The target is a thioredoxin family protein from a Thermoplasmata archaeon.

Target sequence: MEKWGAEAFQGNRLDRPGDWGICFLADWCPFCRAYVRVFKKLDGAAPFPLAIADVTDLDSPLWDSFHIDVVPTLVAFRDGKAIWRKDGERMVGLTARDLDELRKALAR

Starting nanobody, numbered sequentially along the chain: EVQLVESGGGLVQAGESLRLSCAASGSLADASMVGWYRQPPGKQREGVAAIFIDGSLRYAESVKGRFAISKANAKNTVYLQMNSLRPEDTAVYYCKVFIGGRGYWGQGTQVTVSS

In silico complex, binder last:
């Protein structure tokens, strides 16, 4: 599973074609550390590639470009455009159900 | 809902010190990150100092050795001790915390350092 910084993006668009499931994660956040294990287990099982957008750097432009107020945050991209998004729930983060919802969004 | 209120800003001369405070309306004991940012005139906001949940500290290179971040959990307050201030430290200083995976910002306090 690839881990990308701001260089993989142009503003609020992914600089890659096709369908992607991308999770915005920061290494210092416990909810992100818990979810990354779930997210990595599903790599290769989804019908589209998965990647991590790394926002560990507090100065990463991704915080502003995607208006990230919560980590982890899960986004579906189609041909560079974000088409679905789930911000982690306060005190919970994200779960495997959230990836299932992303998969449904990309199946449409 | 966490509210953050910064205080301690003001006008000082180069070489002087200031101590900024950030009072939180909720507990900082569970914060995964507490930190200070600043926005110099006409520039983008930049990170200054942070304390992470594991106790590790991060400082911008431009402030290392001059600034010190600290946290008093009993008071739900974050501090920034700023020593040997320079005109380039002039900025609006913001407190930021992450609690429960969510980031919260203060309203900012102005620091102006005259030569």
């Amino acid at each position: 599973m690839e881990k990308w910084g701001a260089e993989a993006f142009q503003g609020n668009r992914l600089d890659r074609p096709g369908d992607w499931g991308i999770c915005f994660l920061a290494d210092w956040c416990p909810f992100c550390r818990a979810y990354v294990r779930v997210f990595k287990k599903l790599d290769g099982a989804a019908p589209f590639p998965l990647a991590i957008a790394d926002v560990t750097d507090l100065d990463s432009p991704l915080w502003d470009s995607f208006h990230i107020d919560v980590v982890p945050t899960l986004v579906a991209f189609r041909d560079g455009k974000a088409i679905w998004r789930k911000d982690g729930e306060r005190m919970v983060g994200l779960t495997a159900r959230d990836l299932d919802e992303l998969r449904k969004a990309l199946a449409r | 809902e966490v509210q953050l209120v910064e205080s301690g800003g003001g006008l000082v001369q180069a070489g002087e010190s200031l101590r900024l405070s950030c009072a939180a309306s909720g507990s900082l004991a569970d914060a995964s990150m507490v930190g200070w940012y600043r926005q110099p005139p006409g520039k983008q906001r930049e990170g200054v100092a942070a304390i992470f949940i594991d106790g590790s500290l991060r400082y911008a290179e431009s402030v290392k050795g001059r600034f010190a971040i600290s946290k008093a959990n009993a008071k739900n307050t974050v501090y920034l001790q700023m020593n040997s201030l320079r005109p380039e430290d002039t900025a609006v200083y913001y407190c930021k915390v992450f609690i429960g995976g969510r980031g919260y910002w203060g309203q900012g306090t102005q620091v102006t350092v005259s030569s």

Every structure here is computed, and every binding outcome is inferred from those structures rather than measured.

Does G100->N weaken binding? In the parent, meaning the best design so far, this CDR3 glycine makes a backbone-to-backbone hydrogen bond with target M91. Yes, predicted binding is far weaker. The variant has no reliable placement on the target, perhaps because the loop, with its present neighbors, accommodates asparagine poorly.

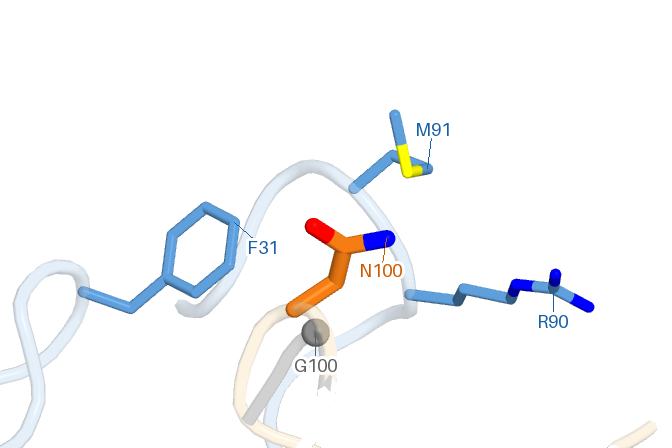
G100->N near target F31, R90 and M91, with the old side chain gray, the new one orange and target residues blue. Here and below, any dashes link polar atoms that lie close in one sampled model; the discussion ignores those that don't recur across predictions.

Does Y104->R, which replaces a CDR3 tyrosine hydrogen-bonded to target R90, strengthen binding? No, predicted binding gets weaker. The new arginine finds no lasting contact, and its positive charge probably makes a poor neighbor for the target's own arginine.

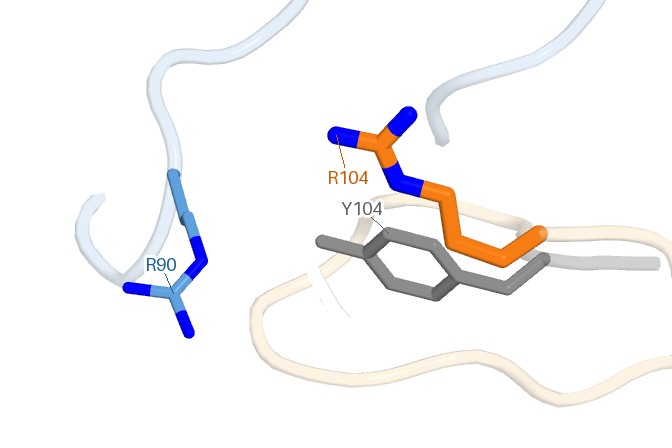
Y104->R beside target R90.

Would F52->L/I53->V/F98->I hold the target more firmly? In CDR2, F52 rests against target W28 and L58, and I53 against P30, while F98 in CDR3 meets W28, W63 and V71. No, the predicted hold is far looser, with no dependable pose. Smaller side chains may leave this hydrophobic surface underfilled, though the replacements cannot be judged separately.

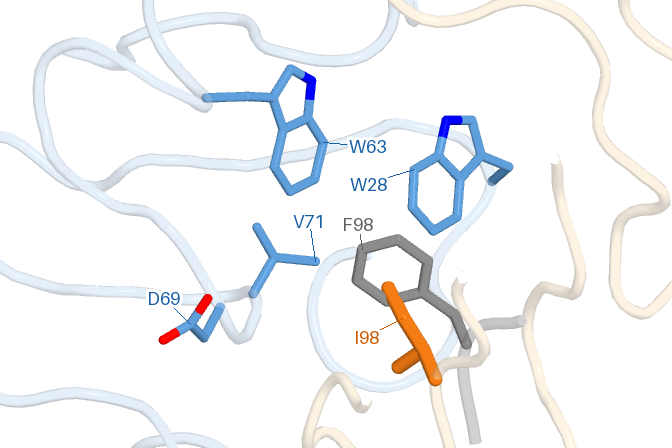
F98->I with target W28, W63, D69 and V71.

If A50->G/F98->V/I99->T were built, would it beat the parent? Besides changing F98 again, it alters A50 in CDR2, which grazes target L58, and I99 in CDR3, which grazes R90. Probably not; it is predicted to fall far short. No clear binding mode emerges, and each replacement removes nonpolar surface, so any could contribute.

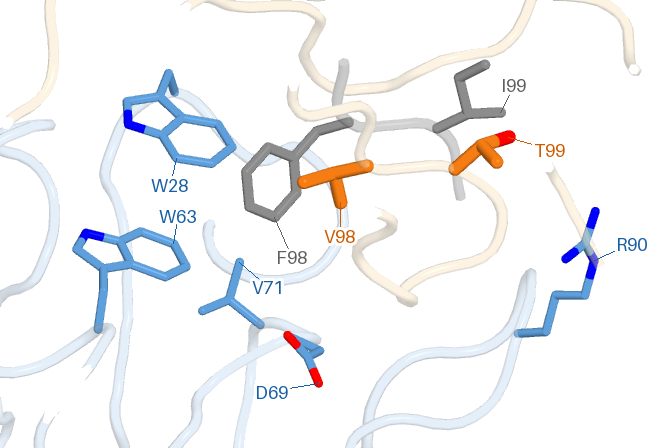
F98->V/I99->T with target W28, W63, V71 and R90.

What does S32->D/M33->I/I99->F do to affinity? In CDR1, S32 lies against target P30 and M33 against W28, while I99 sits at the edge of R90. Predicted affinity decreases sharply, and the pose is uncertain. A charge beside proline, branching beside tryptophan or added bulk in CDR3 could each be responsible.

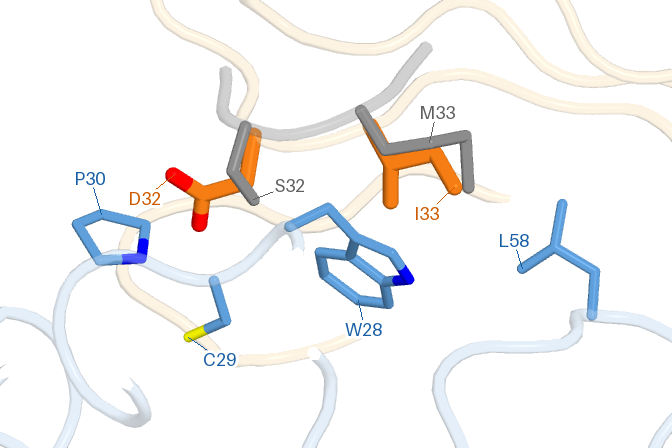
S32->D/M33->I with target W28, C29, P30 and L58.

Does F52->I alone, removing the ring that meets target W28 and L58, bind more tightly than the parent? No, less tightly in the prediction, and without a settled pose. Isoleucine is still hydrophobic, so the flat shape and reach of phenylalanine seem to matter.

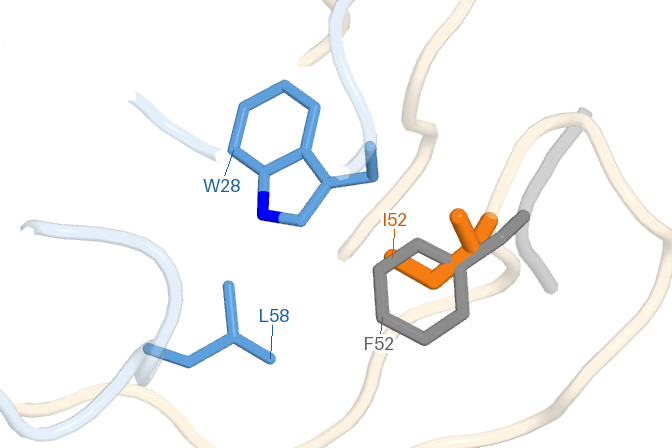
F52->I beside target W28 and L58.

Does A50->Y/G100->I/G101->N weaken binding? A50 brushes target L58, and the two CDR3 glycines bond through their backbones to M91 and V71, respectively. Yes, predicted binding drops greatly. The model cannot place this variant reliably; these particular larger side chains may crowd the interface or distort the loop.

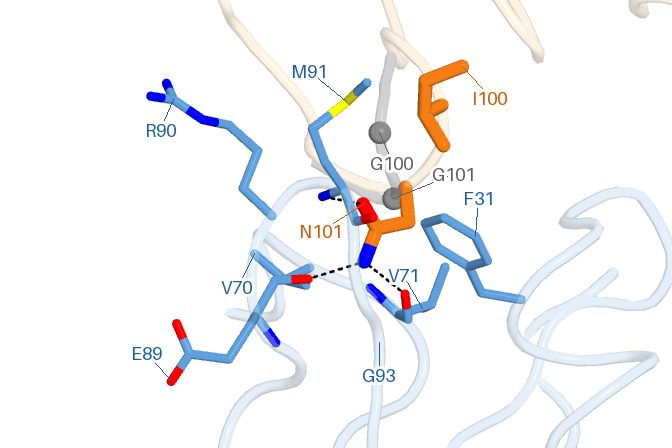
G100->I/G101->N with target F31, V70, V71, R90 and M91.

Does G100->A, adding just a methyl to the residue bonded to target M91, strengthen binding? No, predicted binding gets weaker, and the pose is unresolved. The methyl may restrict the backbone without reaching far enough to make compensating contacts.

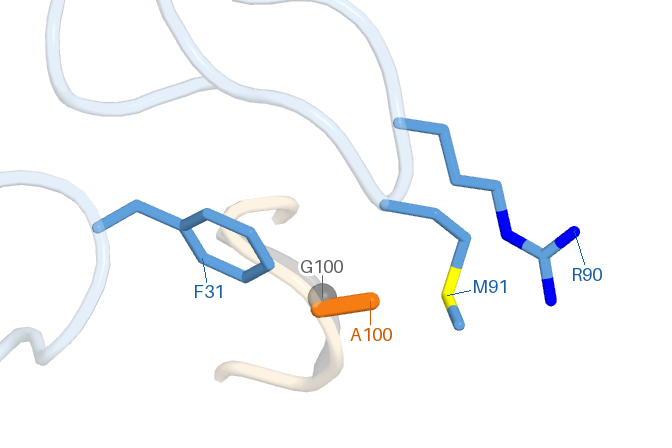
G100->A near target F31, R90 and M91.

Might F52->L/D54->G/R102->L leave the target more firmly bound? F52 covers target W28 and L58, D54 in CDR2 has no regular partner, and R102 in CDR3 leans on V70. No, far less firmly, by prediction, and no trustworthy pose appears. Losing the ring at 52 is a plausible cause, since that hurts by itself, but the other replacements may share the blame.

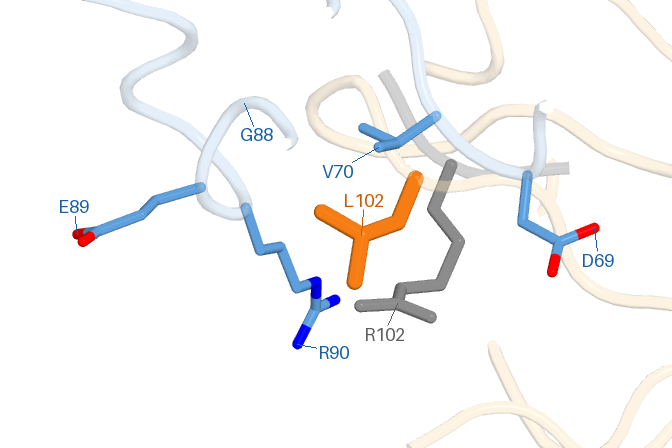
R102->L with target D69, V70, G88, E89 and R90.

Would an R102->H variant, changing only the arginine that leans on target V70, outdo the parent? Most likely, yes: predicted binding improves. H102 keeps the V70 contact, adds one with target R90, and hydrogen-bonds to the backbone of G88 and R90. A compact, largely uncharged ring probably suits this spot by offering both packing and polar atoms. This variant becomes the parent.

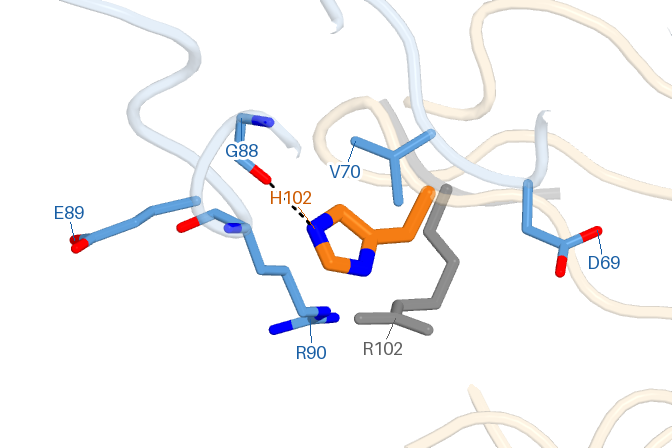
R102->H with target V70, G88, E89 and R90.

With H102 in place, how does G100->N affect affinity, given that the glycine still bonds to target M91? Predicted affinity again decreases steeply, with no convincing pose. Histidine two residues away is apparently not enough to make the loop accept asparagine.

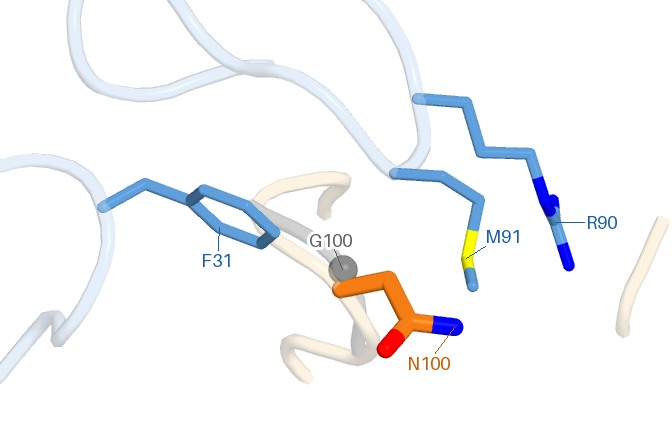
G100->N near target F31, R90 and M91.

Does S32->W/M33->F/I53->F bind more tightly than the parent? S32 now meets target W28 and P30, M33 meets W28, and I53 skims both. No, the prediction is far less tight, and the placement is doubtful. Three new aromatic side chains may be more than the space around target W28 and P30 can take.

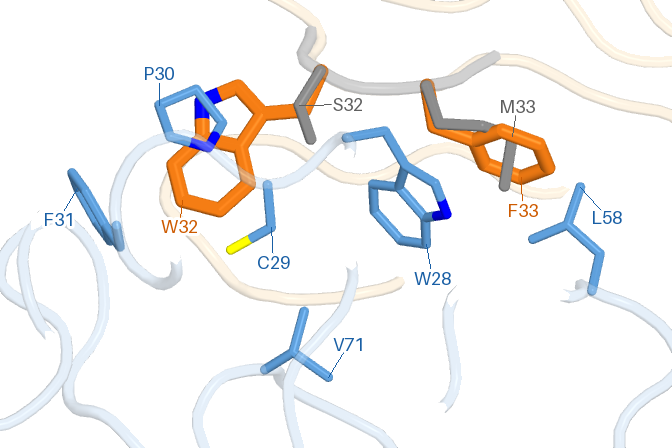
S32->W/M33->F with target W28, P30, F31 and L58.

Does I53->L/G100->N/G101->V weaken binding? I53 skims target W28 and P30, while the glycines hold M91 and V71 by backbone hydrogen bonds. No, it is predicted to strengthen it, and this variant becomes the parent. N100 lies against target F31, R90 and M91 and hydrogen-bonds to the M91 backbone. V101 keeps the V71 bond and adds contact with F31, V70 and E89. L53 only grazes P30, and H102 gives up its G88 and R90 interactions.

Why might asparagine suit position 100 now, when alone it does not? Neighboring valine may shape the loop so that both side chains reach target F31. That is an inference, and the gain belongs to the three replacements together.

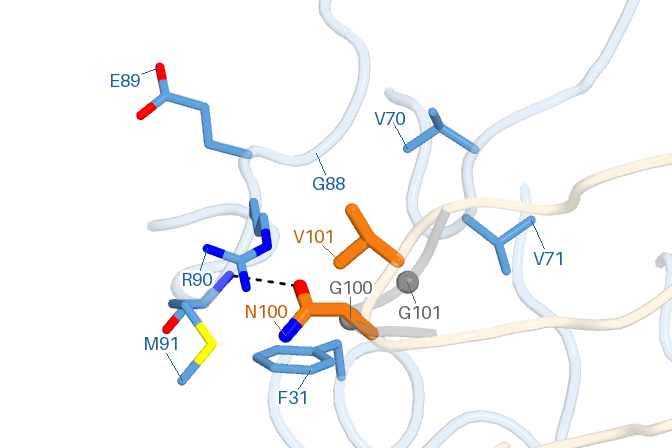
G100->N/G101->V with target F31, V70, V71, E89, R90 and M91.

Does V101->L strengthen binding, at a position that touches target F31, V70 and E89 and bonds to V71? No, predicted binding gets far weaker, with no secure pose. Leucine is longer and branches farther from the backbone, so it may overfill a space that fits valine.

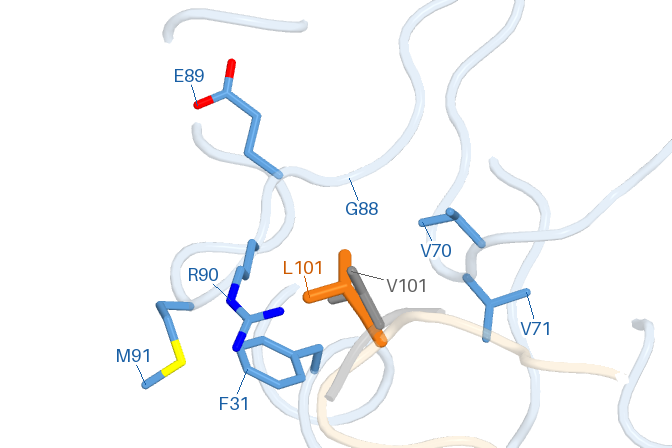
V101->L with target F31, V70, V71 and E89.

Would M33->K/F52->Y/V101->L grip the target more firmly? M33 and F52 both lie against target W28 and L58, and V101 sits among F31, V70 and E89. No, the predicted grip is far weaker and the pose indeterminate. Leucine at 101 is damaging by itself, so we learn little about the added charge and hydroxyl.

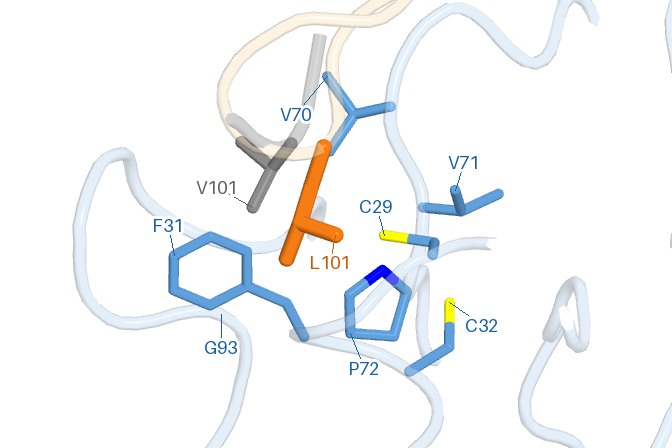
V101->L laid onto the earlier design's pose, near target C29, F31, C32, V70 and V71.

Suppose we built L53->Y, enlarging a residue that only grazes target P30: would it beat the parent? Probably not; it is predicted to fall short. The tyrosine makes just glancing contact with target W28 and R33, and binder M33 loses touch with L58. The ring may disturb nearby packing while gaining little.

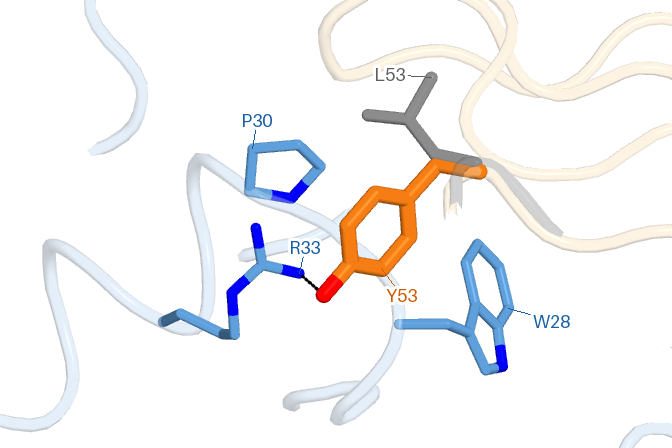
L53->Y with target W28, P30 and R33.

What is the effect on affinity of A50->G, where alanine just brushes target L58? Predicted affinity decreases greatly. Glycine still brushes L58, and binder S32 loses its contact with target W28. These small changes do not explain so large a drop; the methyl may help support the nanobody's own binding face.

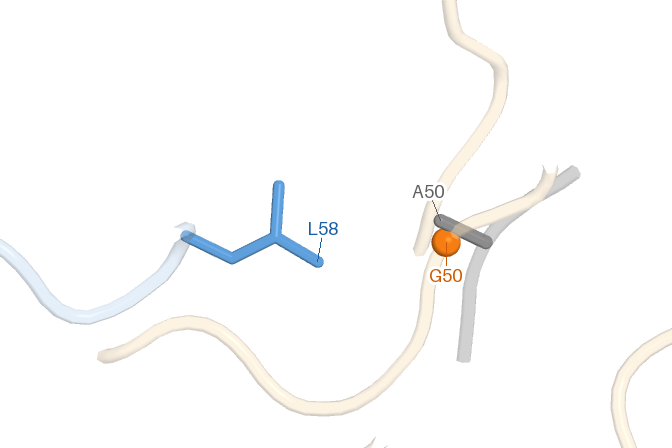
A50->G beside target L58.

Does V101->T, altering the side chain that meets target F31, V70 and E89, bind more tightly than the parent? No, less tightly in the model. Threonine keeps F31 and the V71 backbone bond but loses V70 and E89, even as binder H102 and Y104 regain contact with target R90. Because threonine resembles valine in shape, the nonpolar methyl it lacks probably matters.

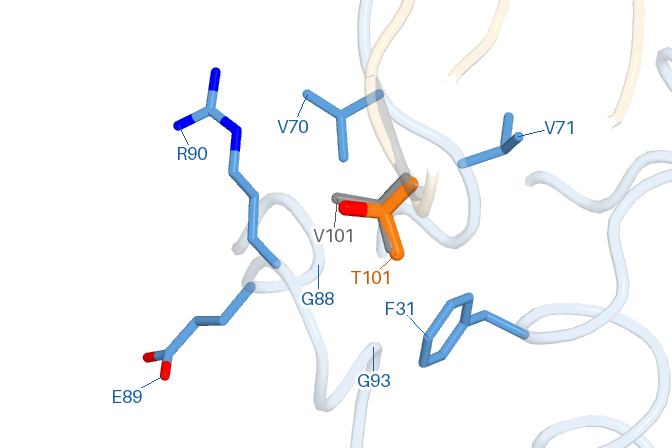
V101->T with target F31, V70, V71, E89 and R90.

Does F52->T/R58->Y/V101->H weaken binding? F52 covers target W28 and L58, R58 in CDR2 forms salt bridges with D57 and D59, and V101 nestles against F31, V70 and E89. Yes, predicted binding is much weaker, and no credible pose remains. The variant sheds a ring at 52, a charge at 58 and a compact side chain at 101, and their costs cannot be separated.

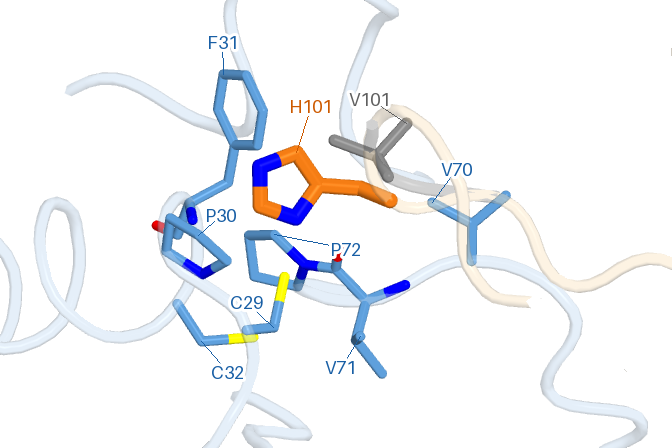
V101->H laid onto the earlier design's pose, near target P30, F31, V70, V71 and P72.

The best design overall carries I53->L/G100->N/G101->V/R102->H. It is predicted to bind far better than the starting nanobody, although its modelled interface is only moderately certain.

Final sequence: EVQLVESGGGLVQAGESLRLSCAASGSLADASMVGWYRQPPGKQREGVAAIFLDGSLRYAESVKGRFAISKANAKNTVYLQMNSLRPEDTAVYYCKVFINVHGYWGQGTQVTVSS

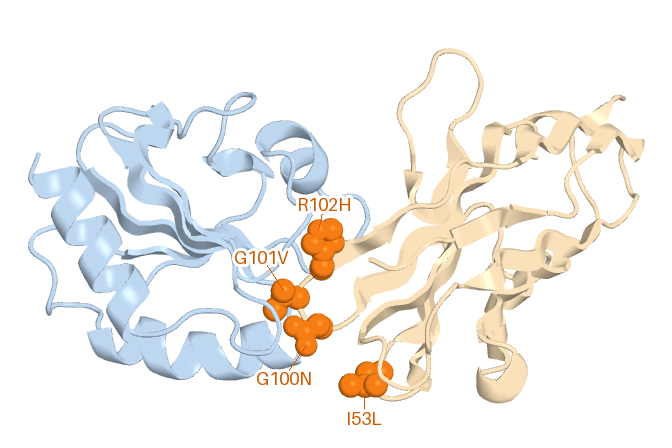
The final complex, with the target pale blue, the binder pale orange and side chains that differ from the start as orange spheres.

So what does this target want? The predictions favor hydrophobic cover for its W28, L58, W63 and V71, supplied by binder M33, Y37, F52 and F98. The case for phenylalanine is clearest at 52, since 98 changes only alongside other positions. Next to that patch, binder R58 offers a positive charge to target D57 and D59, and the G47 backbone also bonds to D59.

In CDR3, the predictions favor hydrogen bonds from binder positions 100, 101 and 103 to the backbone of target M91, V71 and D69. They prefer compact, nonpolar valine at 101, asparagine at 100 in company with that valine, and histidine at 102 against target V70. They argue against leucine or threonine at 101, asparagine or alanine at 100 while 101 is glycine, arginine at 104, tyrosine at 53 and glycine at 50, where even a lightly touching alanine appears worth keeping.